Changing an antibody Fv against a bacterial DUF982 protein

The target was a bacterial DUF982 domain-containing protein, with this sequence: MDRLQFEVPVRIAPAPGLPVEEIYSVEQALDFLQNWPARRQGKIHEAAFNACFGATVDVVKTEDACRAFMTFCRVSGLLAKDMMVPGKRGGEARGLRI

The starting Fv, numbered sequentially along each chain, was: VH: EVQLVESGGGLVQPGGSLRLSCAASGFTFGTRAISWVRQAPGKGLEWVSVINHRDLTAYADSVKGRFTISRHNSKNTLYLQMNSLRAEDTAVYYCARLSGTSAVWGQGTTVTVSS VL: DIVMTQSPSFLSASVGDRVTITCRASQGKYTLLAWYQQKPGKAPKLLIYAADNLQSGVPSRFSGSGSGTEFTLTISSLQPEDFATYYCQQLDLSGQWTFGQGTKLEIK

Co-folded model of the target and the binder:
């Protein structure tokens, strides 16, 4: 496994009705964090960015960077909460709750 | 065989500037973070700066605003631009590829800041 | 900001002795801790990574242990070639590498 690969991807729902996206690595998480609107870059964004940066320089374990990124996604309302299940294609595009 | 070779050290007056280079070979240069670490005469190791594979950087507080780390991937070369040098910057400067499971160090280049 | 403090700063011992060097971190986080050996005029050499993993090519008399804020390097039977300065290193979350101040080991 690549050292920056997440063991379990972080699943996000960027907008209602869009497919769930999966973030598989520290690098993909950094891309997402770097493109986050500057006006919304608060302390939780900074913490996630620093953790992911730390993983790229081997000061933070990849699993801890993943956890920090998940926290950012949760606080930002990005974590996938509902999913479209296979048997409901004709209905609303809602994710499956766990 | 991974190798790092520093150059560009020398004698410089306080307030002066100097640019160090670190030539890398034996690995894909643009895929790993590379650091500068220094050691003053008779003293311990002090981390100076790091640049990761995405050109994001960090600096020790003692050099922030005065030193700039950069790299040129096609030349396999890391740089440290040192400005506003002080006597306490006198040290052997190493470039190093440091990770949680491995370390490769150059042999160092000496910077002396003295009148 | 993590401050790494080594003890002792200076140690004198005989060939065959068991030697222990301690490194204490000011903060107890999940971070990578390494031990380095440096001989005069040479670049540091990695001995132990992630607190207790022996680097390839390092003699088995070297070992590391510890977690949280306190870590140790042990040399089980000191050899003449082990005279050197030893550094612990732990990285902080801002991407900085923090080294201990060093322990100079001399052989009697």
């Amino acid at each position: 496994m690549d050292r920056l690969q997440f063991e379990v991807p972080v699943r996000i729902a960027p907008a209602p009705g869009l497919p769930v996206e999966e973030i598989y690595s520290v690098e993909q998480a950094l891309d997402f964090l770097q493109n986050w609107p500057a006006r919304r870059q608060g302390k939780i964004h900074e913490a996630a960015f620093n953790a992911c940066f730390g993983a790229t320089v081997d000061v933070v374990k990849t699993e801890d960077a993943c956890r920090a990124f998940m926290t950012f996604c949760r606080v930002s309302g990005l974590l996938a909460k509902d999913m479209m299940v296979p048997g409901k294609r004709g209905g609303e595009a809602r994710g499956l709750r766990i | 065989e991974v190798q790092l070779v520093e150059s560009g050290g020398g004698l410089v007056q306080p307030g002066g500037s100097l640019r160090l280079s670190c030539a890398a070979s034996g690995f894909t240069f643009g895929t790993r973070a590379i650091s500068w670490v220094r050691q003053a005469p008779g003293k311990g190791l002090e981390w100076v700066s790091v640049i990761n594979h995405r050109d994001l950087t960090a600096y020790a507080d003692s050099v922030k605003g005065r030193f700039t780390i950069s790299r040129h991937n096609s030349k396999n070369t890391l740089y440290l631009q040192m400005n506003s040098l002080r006597a306490e910057d006198t040290a052997v400067y190493y470039c190093a590829r440091l990770s949680g499971t491995s370390a490769v160090w150059g042999q160092g280049t000496t910077v002396t800041v003295s009148s | 900001d993590i401050v790494m403090t080594q003890s002792p700063s200076f140690l004198s011992a005989s060939v065959g002795d068991r030697v222990t060097i301690t490194c204490r971190a000011s903060q107890g986080k999940y971070t990578l801790l390494a031990w380095y050996q440096q001989k005069p005029g040479k670049a540091p050499k990695l001995l132990i990574y992630a607190a207790d993993n022996l680097q390839s090519g390092v003699p088995s008399r070297f070992s590391g242990s510890g977690s949280g804020t306190e870590f140790t390097l042990t040399i089980s039977s000191l050899q003449p070639e082990d005279f050197a300065t030893y550094y612990c290193q732990q990285l902080d979350l801002s991407g900085q590498w923090t080294f201990g101040q060093g322990t100079k080991l001399e052989i009697k």

All structures and outcomes here came from computed predictions of the interface, and no affinity was measured.

The first step, heavy-chain L56I+G100V with light-chain L93F, ranked lower than the starting design, our initial reference. Heavy-chain L56 in CDR-H2 had rested against the target's F49 and F53, while the other two residues only grazed the surface. Isoleucine branches closer to the backbone than leucine and may have fitted those rings less well, but the model could not place this variant reliably, so the cause stayed open.

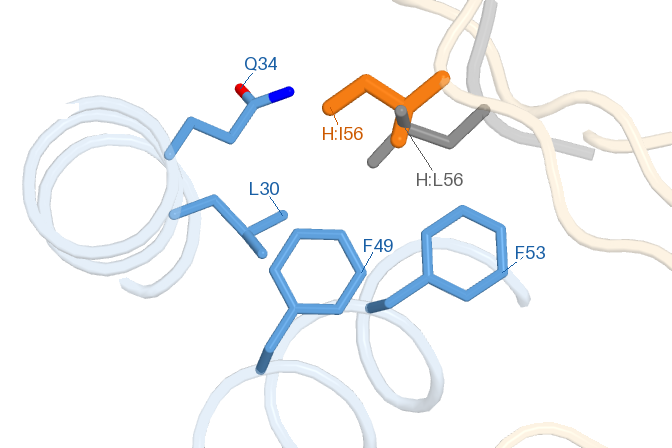
Heavy-chain L56I near target L30, Q34, F49 and F53, with the old side chain gray, the new one orange and the target blue. The close-ups each come from a single predicted structure, whose polar contacts are dashed; the text counts only contacts that most of the models share.

Next came heavy-chain N52R+L56I with light-chain L91T, and predicted binding was weaker. Heavy-chain N52 had lain against target F53 and hydrogen-bonded to T56, and light-chain L91 had touched target V59. A long, charged arginine might not fit where asparagine did, though there was no dependable structure to check.

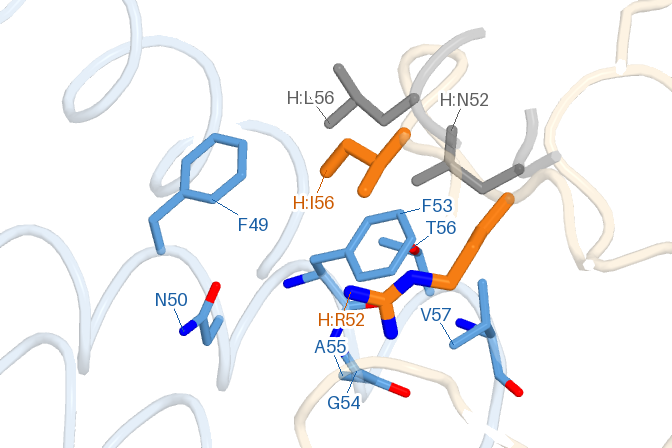
Heavy-chain N52R+L56I beside target F49, F53, T56 and their neighbors.

Light-chain L91N+G95P, both in CDR-L3, ranked far higher and became the reference. N91 kept the leucine's contact with target V59. Where G95 had only brushed the target, P95 settled against its N50, F53 and G54, and light-chain L32 also reached target K61. Proline adds a nonpolar ring and stiffens a loop, a plausible advantage against this helix, although neither change was tested alone.

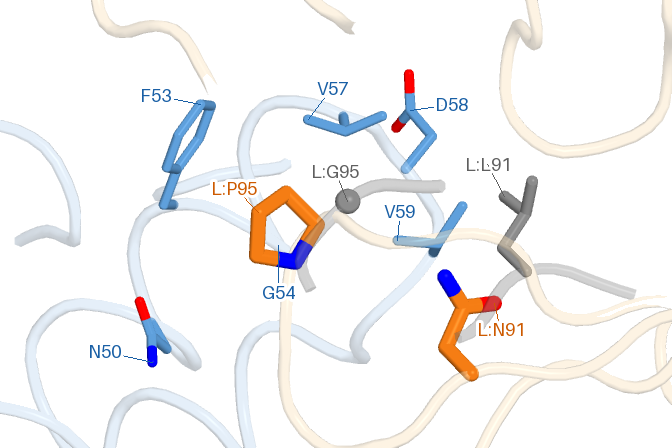
Light-chain L91N+G95P with target N50, F53, G54 and V59.

With heavy-chain N52I and light-chain T31I, the design was far less likely to bind, by the model. No trustworthy complex emerged. Light-chain T31 had scarcely met target V59, whereas heavy-chain N52 had supplied a hydrogen bond to target T56 that an isoleucine side chain cannot make. Both replacements of N52 had now fared poorly, suggesting that its small amide mattered, though each came with other changes.

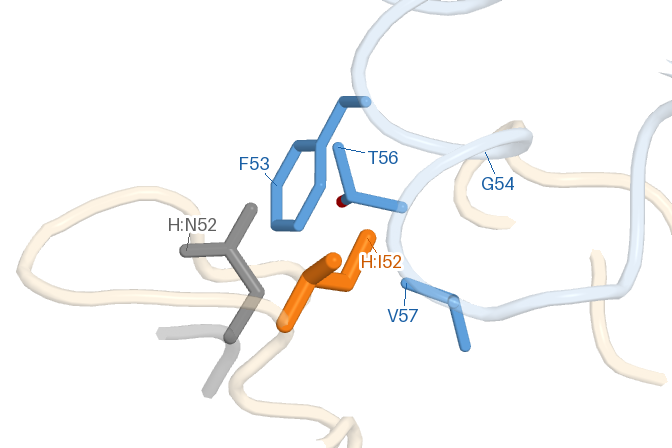
Heavy-chain N52I beside target F53, G54, T56 and V57.

Heavy-chain G100A, in CDR-H3, left predicted binding about the same. The glycine had skimmed target D58, and the alanine formed a backbone-to-backbone hydrogen bond with it. Meanwhile, heavy-chain H53 drew back from target E27 and light-chain L32 from target V59, perhaps offsetting the gain. We kept the reference.

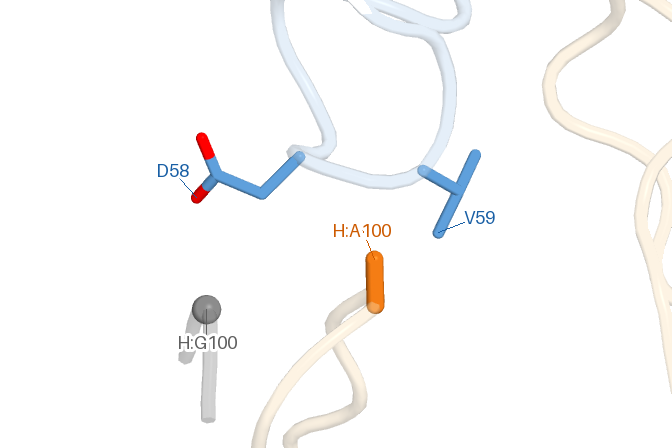
Heavy-chain G100A next to target D58 and V59.

At the same position, heavy-chain G100R was expected to enhance affinity. Arginine made that same backbone bond, but also formed a salt bridge with target D58 and stretched along D58, V59 and K61. Light-chain L93 gained contact with target D64, while heavy-chain R32 gave up both its bridge to D58 and its unfavorable closeness to target R3. Since alanine had achieved the backbone bond without benefit, the long, positive side chain probably made the difference. This became the reference.

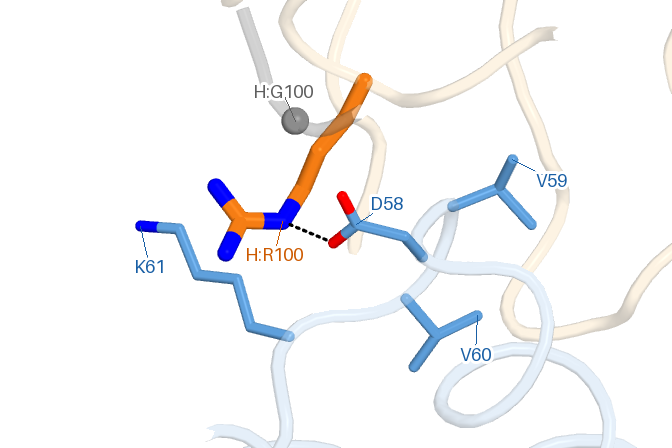
Heavy-chain G100R along target D58, V59, V60 and K61.

For heavy-chain H53L with light-chain Y30D+L93I, the predicted effect was negative. Heavy-chain L53 touched target L4 and T56 but could not reproduce the histidine's hydrogen bond to E27. Light-chain I93 lost hold of target D64, and light-chain position 30 made no lasting contact either way. Heavy-chain R54 also shifted from target L30 and Q34 toward E27, and the bridge to target D58 passed from heavy-chain R100 to R32. Any of these losses could have contributed.

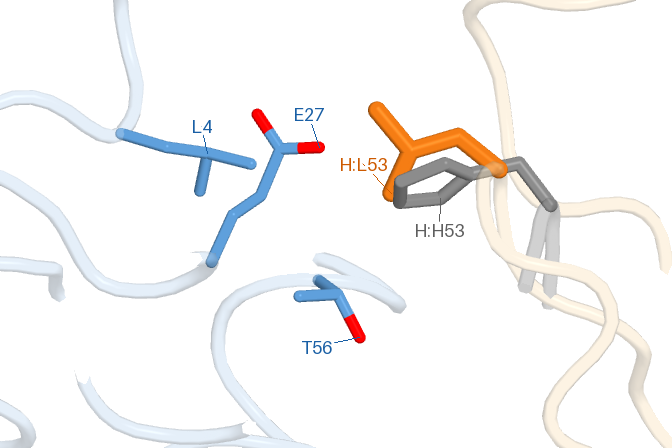
Heavy-chain H53L among target L4, E27 and T56.

Heavy-chain L98F ranked lower than the reference. Both side chains sat at the fringe of the interface, near target V57. Heavy-chain R32 regained its bridge to target D58 but again approached the like-charged R3, and light-chain N91 gained a hydrogen bond to the backbone of target V59. These mixed contacts did not clearly explain the result.

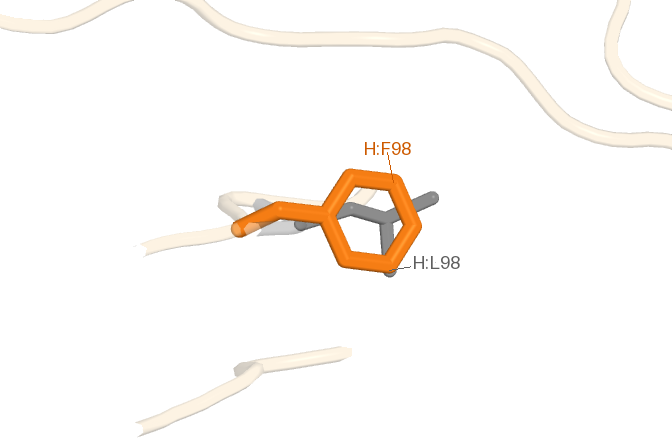
Heavy-chain L98F, with no target residue near enough to show.

Combining heavy-chain A33G+I34M with light-chain L32D made predicted binding stronger, and all three were carried forward. The changed residues themselves touched less: heavy-chain G33 loosened the alanine's contact with target V57, light-chain D32 only grazed target K61 and V59, and heavy-chain position 34 stayed out of contact. Around them, heavy-chain R32 bridged to target D58, H53 moved against target E27 and R100 reached target V60, although R54 lost its contacts with target E27, L30 and Q34. The loops may have seated better, or the aspartate may have complemented K61's charge, but no change could be credited alone.

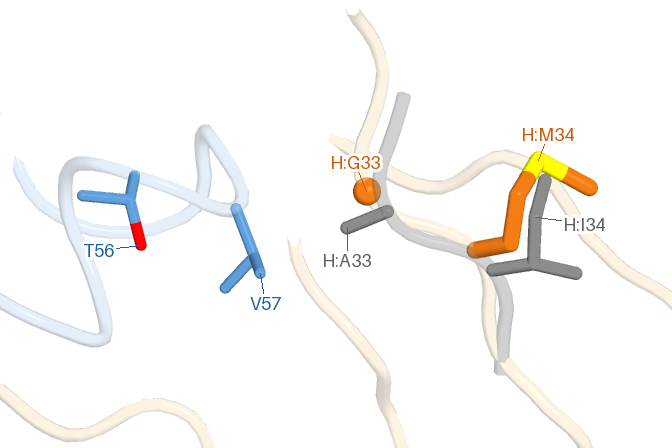
Heavy-chain A33G+I34M near target T56 and V57.

Heavy-chain G33D with light-chain S94E was expected to reduce affinity sharply, and the model found no convincing arrangement. Heavy-chain G33 had sat just off target V57 and D58, and light-chain S94 just off target N50, G54, V59 and V60. Larger, acidic side chains might have crowded these spots, and the aspartate might have been repelled by D58.

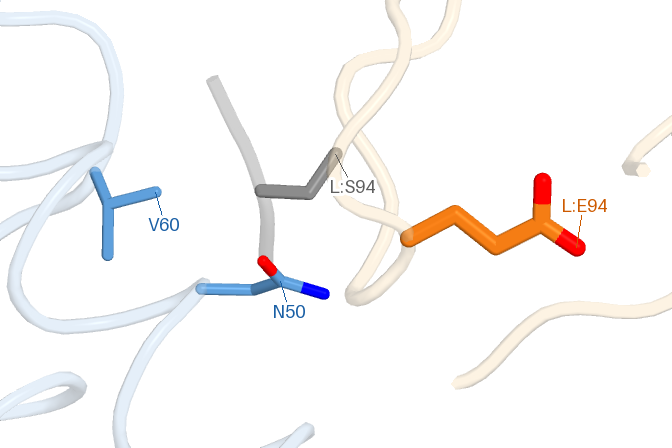
Light-chain S94E near target N50 and V60.

The predicted effect of heavy-chain G30S was neutral. Neither residue at this CDR-H1 position kept contact with the target, so the added hydroxyl apparently had nothing to engage.

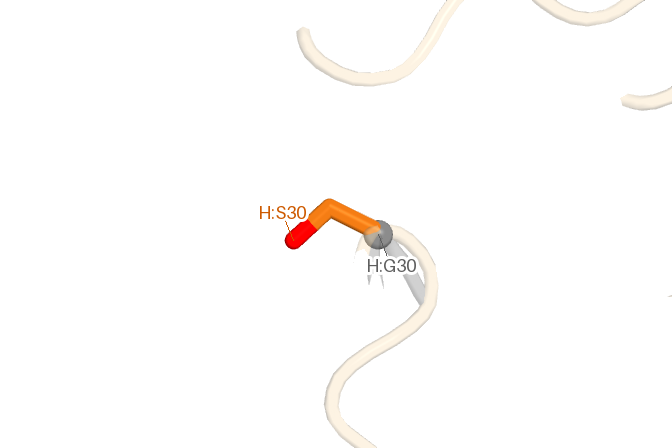
Heavy-chain G30S, with no target residue in drawing range.

Light-chain Y30N+N53S ranked level with the reference. N30 gave up the tyrosine's faint contacts with target V59, V60, K61 and D64, and position 53 in CDR-L2 stayed clear of the target. Heavy-chain R54 gained a salt bridge to target E27 as H53 eased away from it, and light-chain N91 bonded to the backbone of target V59, without net benefit.

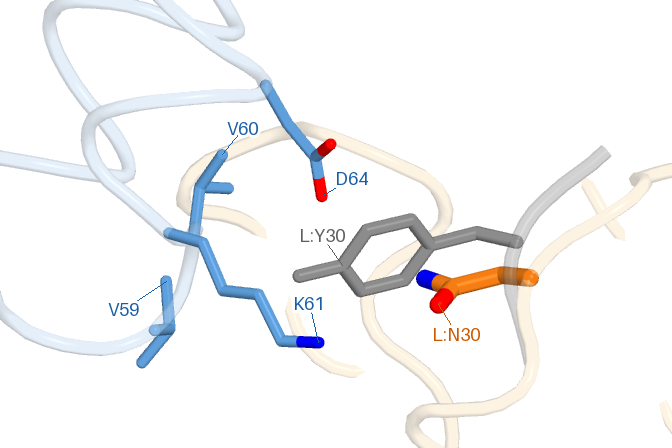
Light-chain Y30N beside target V59, V60, K61 and D64.

After heavy-chain A58S+S99T, the design was about as likely to bind, by the model. S58 still met target F53, and T99 still met target D58, so these modest enlargements seemed tolerated. Small gains and losses elsewhere gave no overall advantage, and the reference stayed.

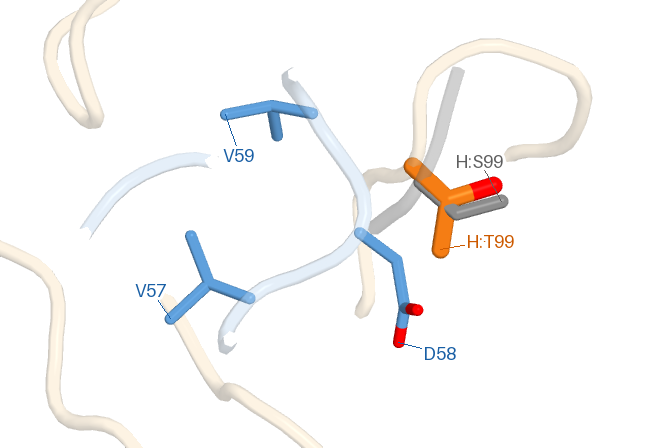
Heavy-chain S99T by target V57, D58 and V59.

Light-chain N53S on its own made no appreciable predicted difference. The position remained off the interface, which suggested that Y30N had also been roughly neutral in the earlier pair.

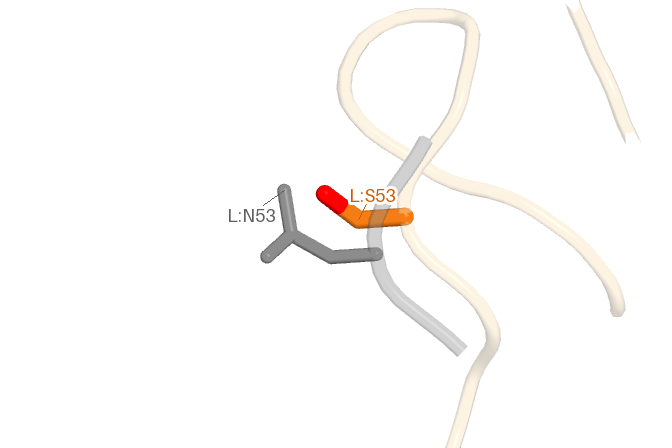
Light-chain N53S, with no target residue close enough to appear.

Heavy-chain G33N+V50A+R100Y ranked far lower, and its complex could not be modelled with confidence. V50 had covered target F53 and V57, which the shorter alanine would struggle to do. R100 had bonded to the backbone of target D58 and run along V59, V60 and K61, albeit near that lysine's like charge, and a rigid tyrosine might not follow that path. G33N again added bulk beside target V57. The three effects could not be separated.

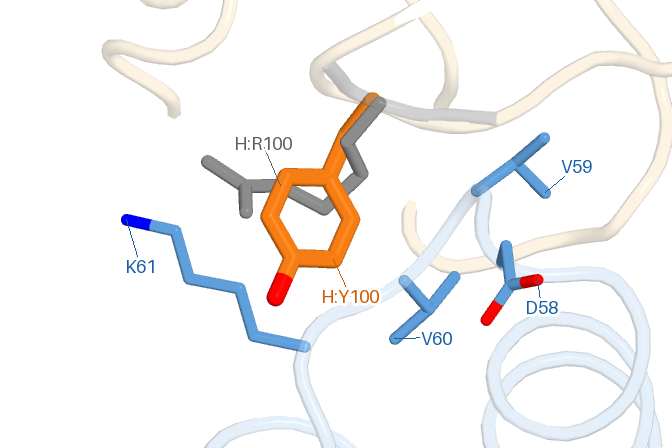
Heavy-chain R100Y alongside target D58, V59, V60 and K61.

The best design overall therefore carried heavy-chain A33G+I34M+G100R and light-chain L32D+L91N+G95P. It ranked far higher than the start, with a confidently predicted interface, and its sequence was: VH: EVQLVESGGGLVQPGGSLRLSCAASGFTFGTRGMSWVRQAPGKGLEWVSVINHRDLTAYADSVKGRFTISRHNSKNTLYLQMNSLRAEDTAVYYCARLSRTSAVWGQGTTVTVSS VL: DIVMTQSPSFLSASVGDRVTITCRASQGKYTDLAWYQQKPGKAPKLLIYAADNLQSGVPSRFSGSGSGTEFTLTISSLQPEDFATYYCQQNDLSPQWTFGQGTKLEIK

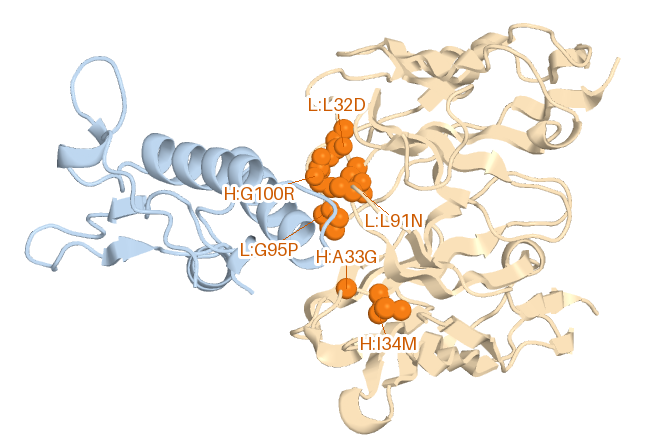
The whole final complex, with the target pale blue, the binder pale orange and side chains that differ from the start as orange spheres.

So what did this target want? The predictions favored nonpolar cover for its helical patch of F49, F53 and V57, supplied by heavy-chain V50, L56 and A58 and light-chain P95. Beside that patch, they favored designs that kept polar partners: heavy-chain N52 for target T56, H53 for target E27 and R54 for target D31.

At the target's D58 to K61 loop, the predictions favored a long arginine at heavy-chain 100, the only improvement isolated to a single change. In the best design it held the backbone of D58, while heavy-chain R32 provided the salt bridge and a small heavy-chain S99 lay alongside. Light-chain N91 and W97 met target V59, and light-chain L93 reached target A51 and D64.

The predictions argued against phenylalanine at heavy-chain 98. Less certainly, because the changes came in groups, they disfavored aspartate or asparagine at heavy-chain 33, glutamate at light-chain 94, and replacing heavy-chain V50, N52, H53 or L56 or light-chain L93. Serine at the outlying heavy-chain 30 or light-chain 53 offered no predicted gain.